Biochemist: The target is a DUF5655 domain-containing protein from Actinomycetota, with this sequence: METGRTPEEFFTGHPFALAVFERVLEISRGAAPVAVRVSTSQVALRVRHGFASVWLPGQYLRHPDAEVVVSIALGRHVDSPRFKEVVHPSSKHWIHHLEVRALADLDDEVAGWLREAAERAG

The starting binder is this nanobody: EVQLVESGGGLVQAGGSLRLSCAASGFTSRYEFNGWYRQAPGKQRVVVASIFGDGGTKYPDSVKGRFTISRDNAKNTVYLQMNSLKPEDTAVYYCAKGYLGVLDDVHWGQGTQVTVSS

Predicted structure:
Amino acid sequence: METGRTPEEFFTGHPFALAVFERVLEISRGAAPVAVRVSTSQVALRVRHGFASVWLPGQYLRHPDAEVVVSIALGRHVDSPRFKEVVHPSSKHWIHHLEVRALADLDDEVAGWLREAAERAG
Amino acid sequence: EVQLVESGGGLVQAGGSLRLSCAASGFTSRYEFNGWYRQAPGKQRVVVASIFGDGGTKYPDSVKGRFTISRDNAKNTVYLQMNSLKPEDTAVYYCAKGYLGVLDDVHWGQGTQVTVSS
């Protein structure tokens, strides 16, 4: 559930993750009127529905492989080695988990996926 | 598509124990989780235990030390061991499956009633 925290508060102690979030938001707002919702578990990006989130696997996993994950909800399965995992939690949504290790990982290809997700959510 | 089916609920005296079971397939993703939620009459459904893909667990303070979530992948079963039960633990308990990074996609079972008498 949403917490009233700011993204800066959510990412306390994680300046790289905050920078990743800010870049993802910037890219996404180039495509749609994106609202931000901060919950206990993630910072979500929404239009009519949530389409992406930025979160910290170390809050849950004992041995996380990355500090920060960007999860992107698309209406199709994107077969790319860039995604750590793709899950299909419902018939209409594929969630693509992108482990981000440098801001350069958020390139034009990722920007394209974020724009597609944001437009689908409007 | 995996159905979540809870069992093991019932009537128990305060201070007693129950073990809930839920038929659930194993994780296909590191970022999946199973959980147990409960809903008392007139209240919101709230989480009481979560287990994550690498075996990590989380509990709210209200049940920490009394409740234990576990998973047996060979049996495709998630358990909630509830000890030192109190009347305020009375609720419908739901097995749940969800994904980290996915806001609105928690899947629920039908629920099983737990009633703790004083």
């Amino acid at each position: 559930m949403e917490t009233g925290r700011t993204p800066e508060e959510f990412f306390t102690g994680h300046p790289f993750a905050l920078a990743v979030f800010e870049r993802v938001l910037e890219i996404s707002r180039g495509a749609a009127p994106v609202a931000v919702r901060v919950s206990t578990s993630q910072v979500a990006l929404r239009v009519r529905h949530g389409f992406a989130s930025v979160w910290l696997p170390g809050q849950y996993l004992r041995h996380p492989d990355a500090e920060v994950v960007v999860s992107i909800a698309l209406g199709r399965h994107v077969d790319s080695p860039r995604f750590k995992e793709v899950v299909h939690p419902s018939s209409k949504h594929w969630i693509h988990h992108l482990e981000v290790r440098a801001l350069a990982d958020l390139d034009d290809e990722v920007a394209g996926w974020l724009r597609e997700a944001a437009e689908r959510a409007g | 598509e995996v159905q979540l089916v809870e069992s093991g609920g019932g009537l128990v005296q305060a201070g007693g124990s129950l073990r809930l079971s839920c038929a659930a397939s194993g994780f296909t993703s590191r970022y999946e989780f199973n959980g147990w939620y409960r809903q008392a009459p007139g209240k919101q459904r709230v989480v009481v235990a979560s287990i994550f893909g690498d075996g990590g667990t989380k509990y709210p303070d209200s049940v920490k030390g009394r409740f234990t979530i576990s998973r047996d992948n060979a049996k495709n079963t998630v358990y909630l061991q509830m000890n030192s039960l109190k009347p305020e633990d009375t609720a419908v308990y739901y097995c749940a499956k969800g994904y980290l990074g996915v806001l609105d996609d928690v899947h629920w079972g039908q629920g099983t009633q737990v009633t703790v008498s004083s």

Structural biologist: All structures and binding effects here are model predictions, so experiments might show something different.

Biochemist: Numbering each chain sequentially, without an antibody scheme, what does Y31T+G56Y do in the binder?

Structural biologist: Tyr31, in CDR1, lies against the target's Trp55, Leu61, Val69 and His97 and hydrogen-bonds to Glu99. Gly56, in CDR2, grazes target Tyr60 and Arg62. Predicted affinity decreases sharply. Thr31 reaches only target His97, and although Tyr56 meets Tyr60, the binder's Asp54 loses contacts with target Arg62 and His63. Threonine is probably too short to replace the ring, but either replacement could contribute.

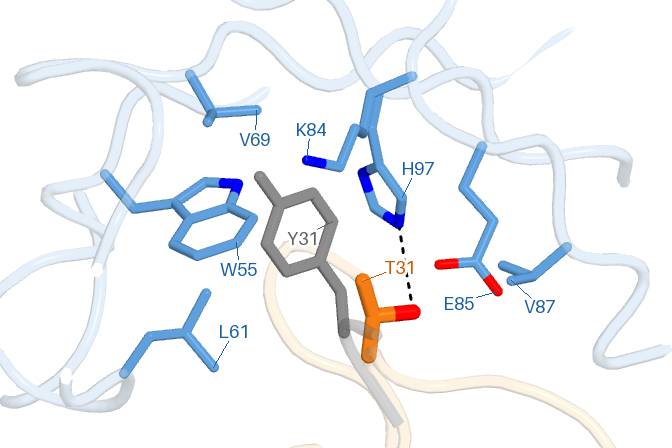
Y31T, with the old side chain gray, the new one orange, and target residues including Trp55, Leu61 and His97 blue. Throughout, dashed lines are the polar contacts of just the one model drawn; the discussion ignores those that don't recur across predictions.

Biochemist: What about K58H+G101Y?

Structural biologist: Lys58, in CDR2, brushes target Gln59 and Tyr60, while the backbone of Gly101, in CDR3, hydrogen-bonds to target Ser53. The pair is predicted to destabilize the complex greatly. No reliable binding arrangement emerges, so crowding by the tyrosine is only a guess.

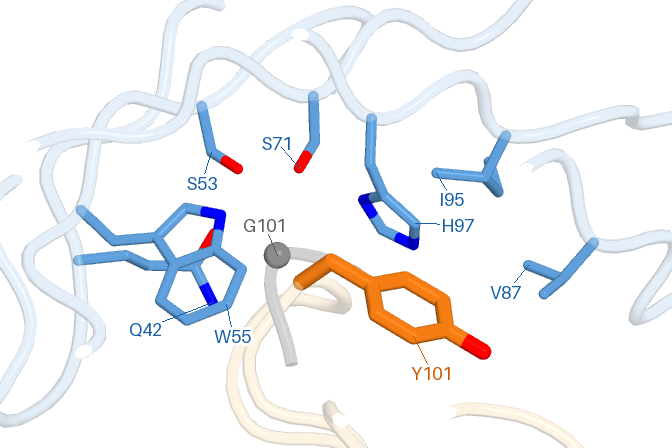
G101Y among target residues including Ser53, Trp55 and His97.

Biochemist: How does K58E+L100Y fare?

Structural biologist: Lys58 is at the fringe of the interface, and Leu100, in CDR3, rests on target Trp55 and Tyr60. Here predicted affinity decreases. Tyr100 keeps both partners and adds target Ser41, while Glu58 makes no lasting contact. Elsewhere the binder loses packing against target Val69, Arg62 and Val87, suggesting that the pair disturbs the wider fit.

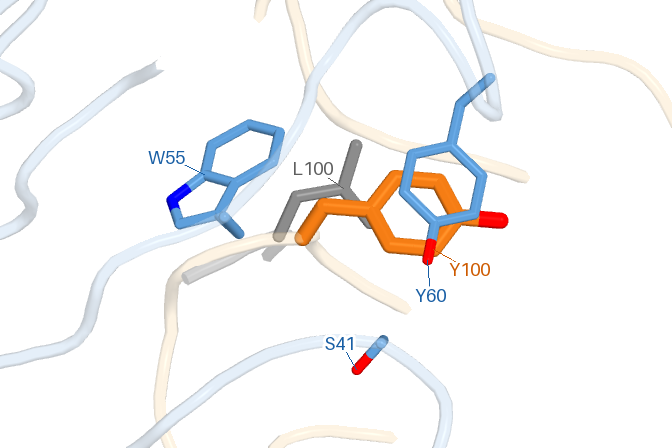
L100Y beside target Ser41, Trp55 and Tyr60.

Biochemist: And Y31L+L100Y?

Structural biologist: Both original residues touch target Trp55, with Tyr31 also bonding to target Glu99. There is a large decrease in predicted affinity, and the binder cannot be placed with confidence. Leucine is hydrophobic but lacks tyrosine's flat ring and hydroxyl, which may matter at position 31, though the other replacement could share the blame.

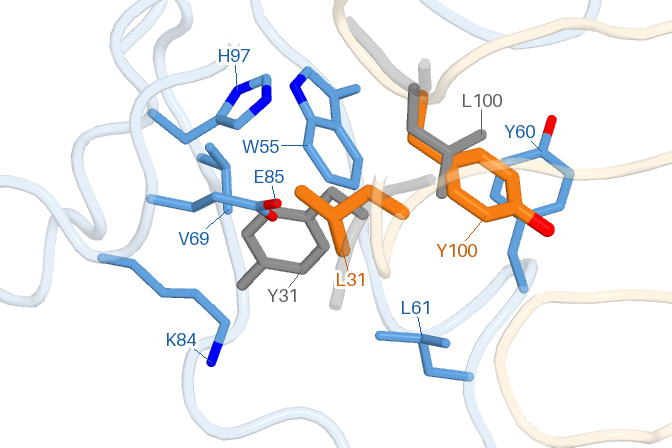
Y31L+L100Y with target residues including Trp55, Tyr60 and Leu61.

Biochemist: What happens with H107R?

Structural biologist: His107, in CDR3, hydrogen-bonds to the backbone of target Pro89. Predicted affinity is essentially unchanged. Arg107 only skims that proline, so the original bond appears to be worth little.

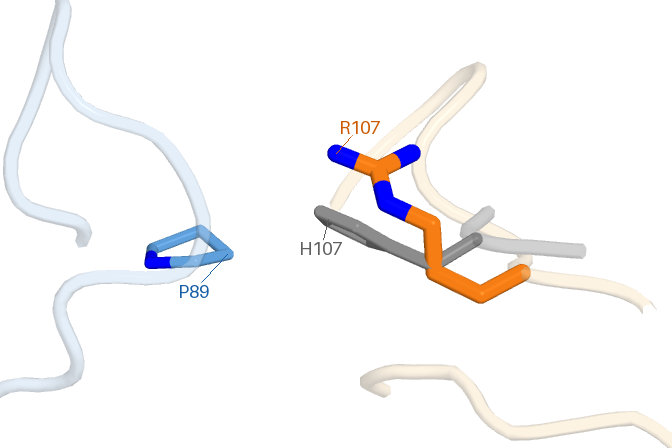
H107R next to target Pro89.

Biochemist: What does Y31A do alone?

Structural biologist: It removes the ring lying against target Trp55, Leu61, Val69 and His97, along with the hydroxyl that reaches Glu99. This is predicted to destabilize the complex severely. No dependable pose remains, and since nothing else changes, I infer that Tyr31 is an anchor for which a methyl group cannot substitute.

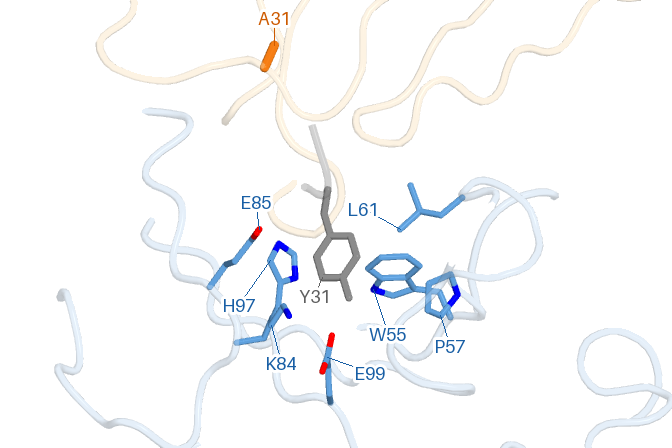
Y31A laid onto the earlier design's pose, with target residues including Trp55, His97 and Glu99.

Biochemist: How about K58N+L103K?

Structural biologist: Lys58 lightly touches target Gln59 and Tyr60, and Leu103, in CDR3, sits against target Gln42 and Ala44. Predicted affinity stays about level. Asn58 grazes Gln59, and Lys103 brings its positive charge near target Arg46. That would ordinarily be unfavorable, so the contacts do not readily explain the tolerance. Neither replacement is kept.

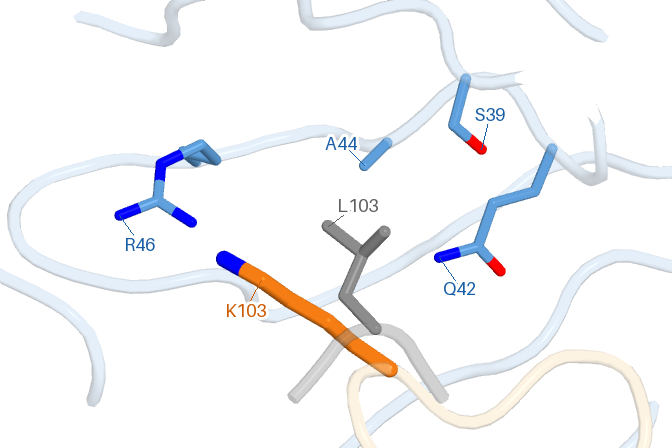
L103K near target Ser39, Gln42, Ala44 and Arg46.

Biochemist: What comes of Y31H+G101A?

Structural biologist: Tyr31 spans the target's patch around Trp55 and reaches Glu99, while Gly101 bonds to target Ser53. Predicted affinity decreases steeply, leaving no trustworthy pose. Histidine is aromatic but shorter and more polar than tyrosine, and alanine restricts backbone shapes that glycine allows. Either difference could be responsible.

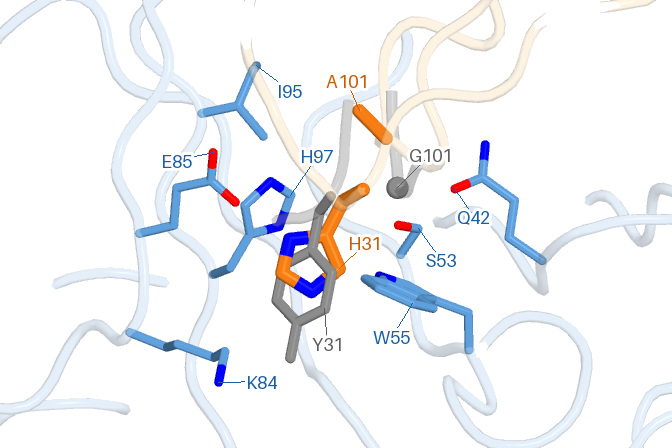
Y31H+G101A with target residues including Ser53, Trp55 and His97.

Biochemist: And D54G?

Structural biologist: Asp54, in CDR2, lies along a target loop, touching Leu61 and Arg62 and hydrogen-bonding to the backbone of Arg62 and His63. Its own backbone also bonds to Arg62. The replacement is predicted to destabilize the complex. Gly54 retains only a faint contact with Leu61, so the aspartate probably helps fasten CDR2 to this loop.

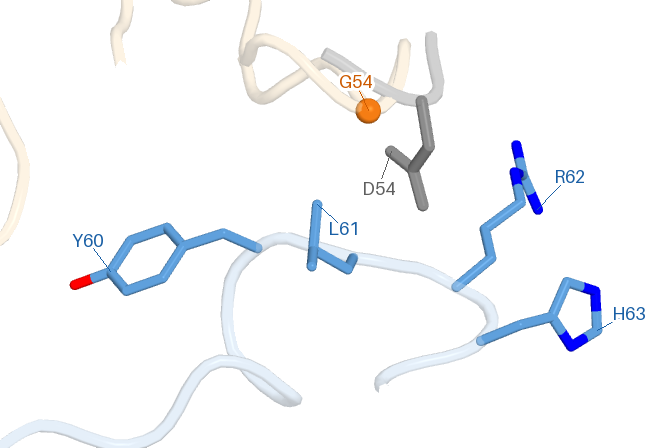
D54G beside target Tyr60, Leu61, Arg62 and His63.

Biochemist: What is the effect of F52Y?

Structural biologist: Phe52, in CDR2, leans on target Tyr60. Predicted affinity hardly moves. Tyr52 makes the same contact, and its hydroxyl seems to add nothing. The starting design is still the running best.

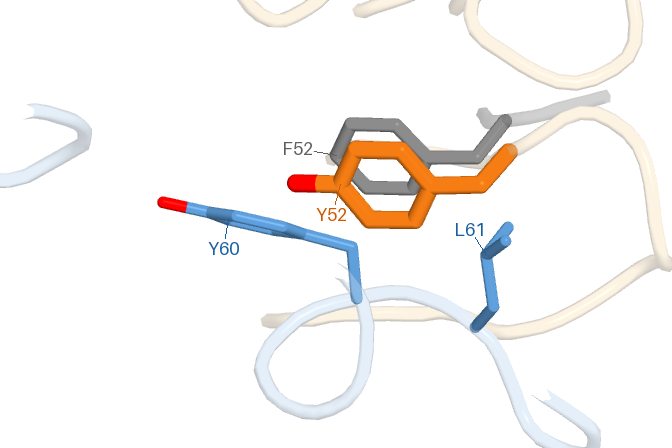
F52Y with target Tyr60 and Leu61.

Biochemist: What about Y99L+V106I?

Structural biologist: Both are in CDR3, where Tyr99 touches target Val87 and Pro89 and Val106 has no consistent target partner. Predicted affinity increases, making this variant the running best. Leu99 nestles against target Val87, Ile95 and His97, while Ile106 still lacks a steady contact. The binder's Phe27 now meets Val87 and Pro89, and its Ser29 meets Val87. Leucine may fit these target strands more compactly and let CDR1 approach, though Ile106 could help indirectly.

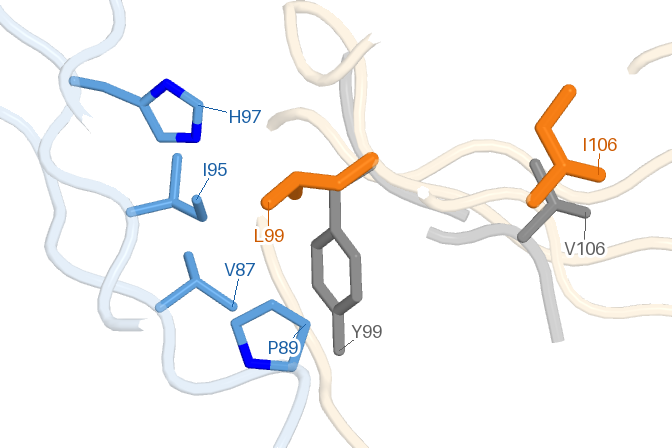
Y99L+V106I with target Val87, Pro89, Ile95 and His97.

Biochemist: With those carried forward, what does D54S+K58Y do?

Structural biologist: Asp54 holds the target loop from Leu61 to His63, and Lys58 now hydrogen-bonds to the backbone of target Gln59. The variant is predicted to destabilize the complex strongly, and its placement is uncertain. Losing the aspartate plausibly hurts, as with D54G, but the bulky tyrosine may add to the cost.

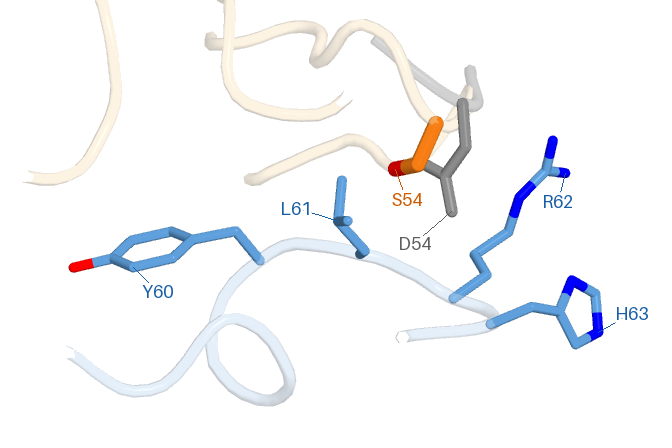
D54S laid onto the earlier design's pose, beside target Tyr60, Leu61, Arg62 and His63.

Biochemist: How does G101F+V102S compare?

Structural biologist: Gly101 bonds to target Ser53, and neighboring Val102 contacts target Ile95. Predicted affinity decreases greatly. Phe101 lies against target Trp55, Ser71, Ile95 and His97, with its backbone bonding to Ser41 and Gln42. However, Ser102 scarcely reaches Gln42, and the binder's Phe27 and Ser29 lose their recently gained packing. Accommodating the ring may shift the binder, and removing valine may cost something too.

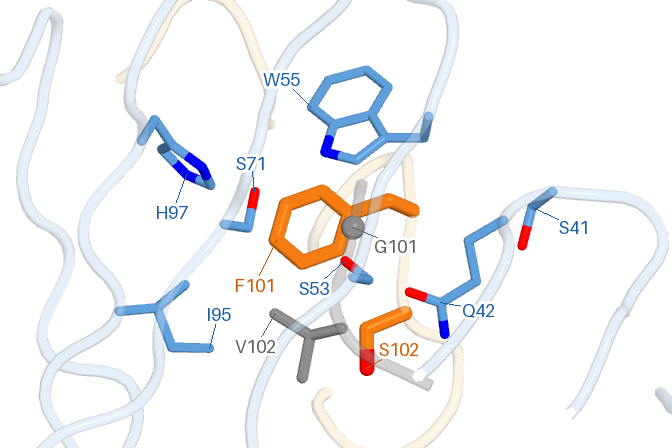
G101F+V102S among target residues including Gln42, Trp55 and Ile95.

Biochemist: And Y31Q?

Structural biologist: Tyr31 combines packing around target Trp55 with a hydrogen bond to target Glu99. Its replacement brings another large decrease in predicted affinity, with no credible pose to inspect. Glutamine can form hydrogen bonds, so that ability alone seems insufficient without tyrosine's reach and broad face.

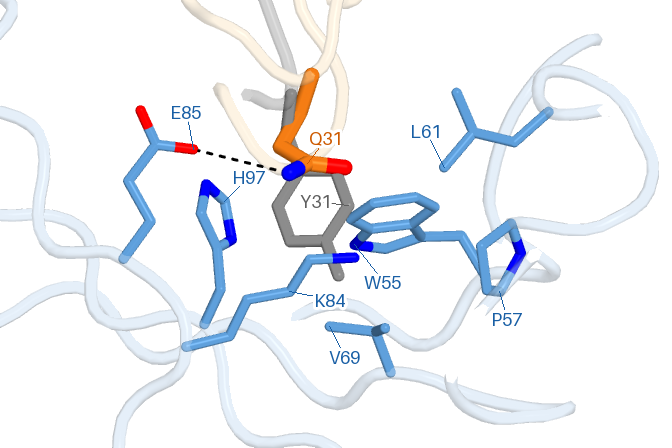
Y31Q with target residues including Trp55, Leu61, Val69 and His97.

Biochemist: What happens with F52L+G101Q?

Structural biologist: Phe52 contacts target Tyr60, and Gly101 bonds to target Ser53. Together the replacements are predicted to destabilize the complex substantially. Leu52 still touches Tyr60, and Gln101 meets target Trp55. The binder's Arg30 and Val102 gain some packing, but Arg30 loses its bond to target His63 and Leu99 leaves target Ile95 and His97. A side chain at 101 may rearrange its neighbors, although its effect is not isolated.

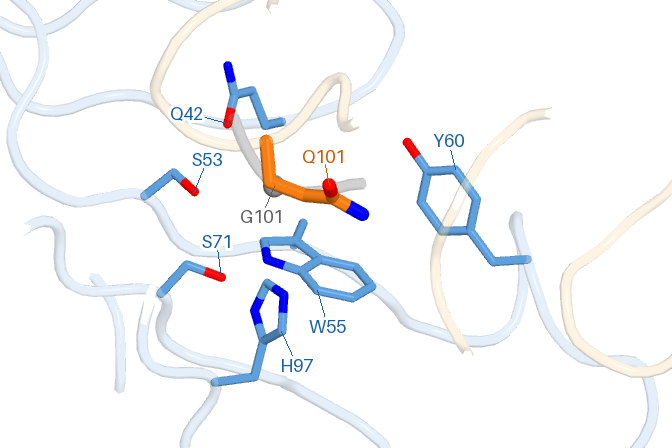
G101Q near target residues including Ser53, Trp55 and His97.

Biochemist: How does F52Y behave on the current running best?

Structural biologist: Phe52 still rests against target Tyr60, and predicted affinity again holds steady. Tyr52 preserves the contact, suggesting that either ring serves. Phenylalanine stays.

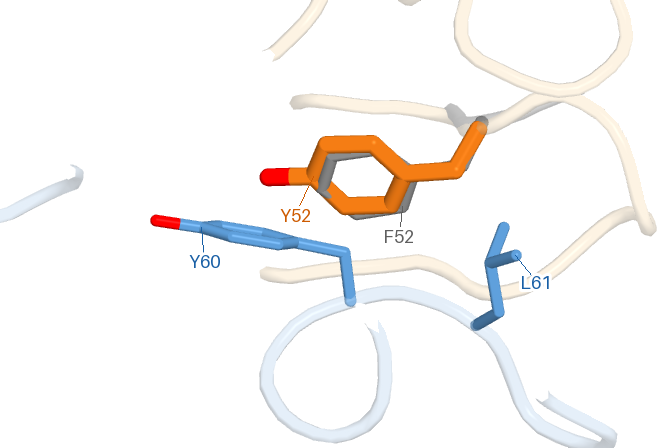
F52Y alongside target Tyr60 and Leu61.

Biochemist: What about G56N?

Structural biologist: Gly56 makes only glancing contact with target Arg62. The replacement is predicted to stabilize the complex and joins the running best. Asn56 hydrogen-bonds to the backbone of target Tyr60 and both bonds to and lies against Arg62. These additions apparently outweigh the loss of the bond between binder Asp54 and target His63.

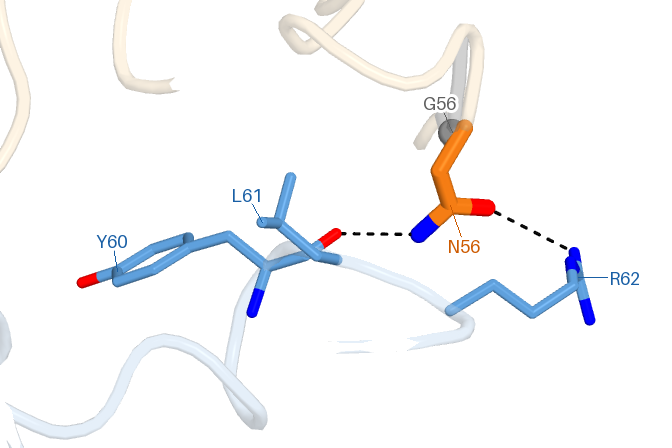
G56N beside target Tyr60, Leu61 and Arg62.

Biochemist: From there, what does N56S+L100F do?

Structural biologist: Asn56 engages target Tyr60 and Arg62, while Leu100 sits on target Trp55 and Tyr60. Predicted affinity increases, and both replacements are kept. Ser56 bonds to the backbone of Arg62, and Phe100 contacts both aromatic partners plus target Ser41. CDR3 also resettles: Leu99 trades target His97 for Pro89, Val102 trades target Ile95 for Gly50 and Phe51, and Gly101 loses its bond to target Ser53. Phenylalanine may suit the aromatic surface while serine maintains a polar link, but the credit cannot be divided.

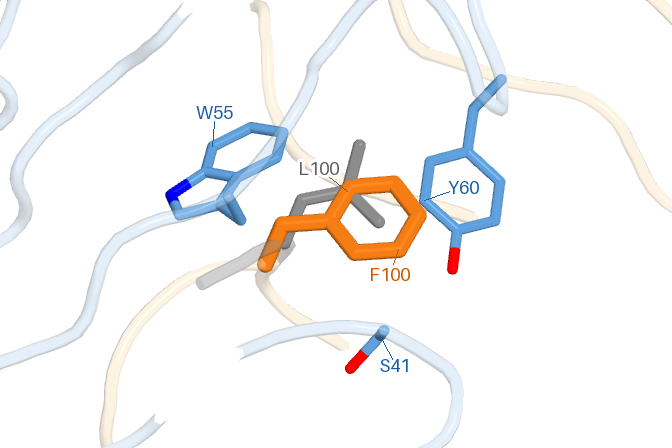
L100F with target Ser41, Trp55 and Tyr60.

Biochemist: Which design is best overall?

Structural biologist: The one carrying G56S+Y99L+L100F+V106I, which has a confidently modelled interface and a large increase in predicted affinity over the start: EVQLVESGGGLVQAGGSLRLSCAASGFTSRYEFNGWYRQAPGKQRVVVASIFGDGSTKYPDSVKGRFTISRDNAKNTVYLQMNSLKPEDTAVYYCAKGLFGVLDDIHWGQGTQVTVSS

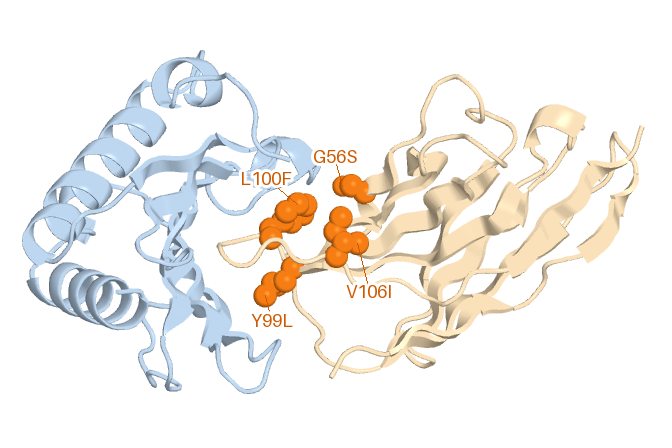
The whole final complex, with the target pale blue, the binder pale orange, and side chains that differ from the start as orange spheres.

Biochemist: So what does this target want from a binder?

Structural biologist: The predictions most clearly favor tyrosine at binder position 31, covering the target's Trp55, Leu61, Val69 and His97 and bonding to Glu99. In CDR2, they favor aspartate at 54 and a small polar residue, asparagine or serine, at 56, engaging the target's backbone around Arg62. Phenylalanine and tyrosine serve about equally at 52.

In CDR3, they favor hydrophobic side chains: leucine at 99 against target Val87, Pro89 and Ile95, and phenylalanine at 100 against target Trp55 and Tyr60. That evidence comes from pairs, with Ile106 and Ser56 respectively. Binder positions 103 and 107 appear more forgiving.

The predictions argue against replacing Tyr31 or stripping away Asp54. Less certainly, since other replacements always accompany these, they also disfavor tyrosine at 100 and adding a side chain at Gly101, where even new local contacts come with losses elsewhere in the interface.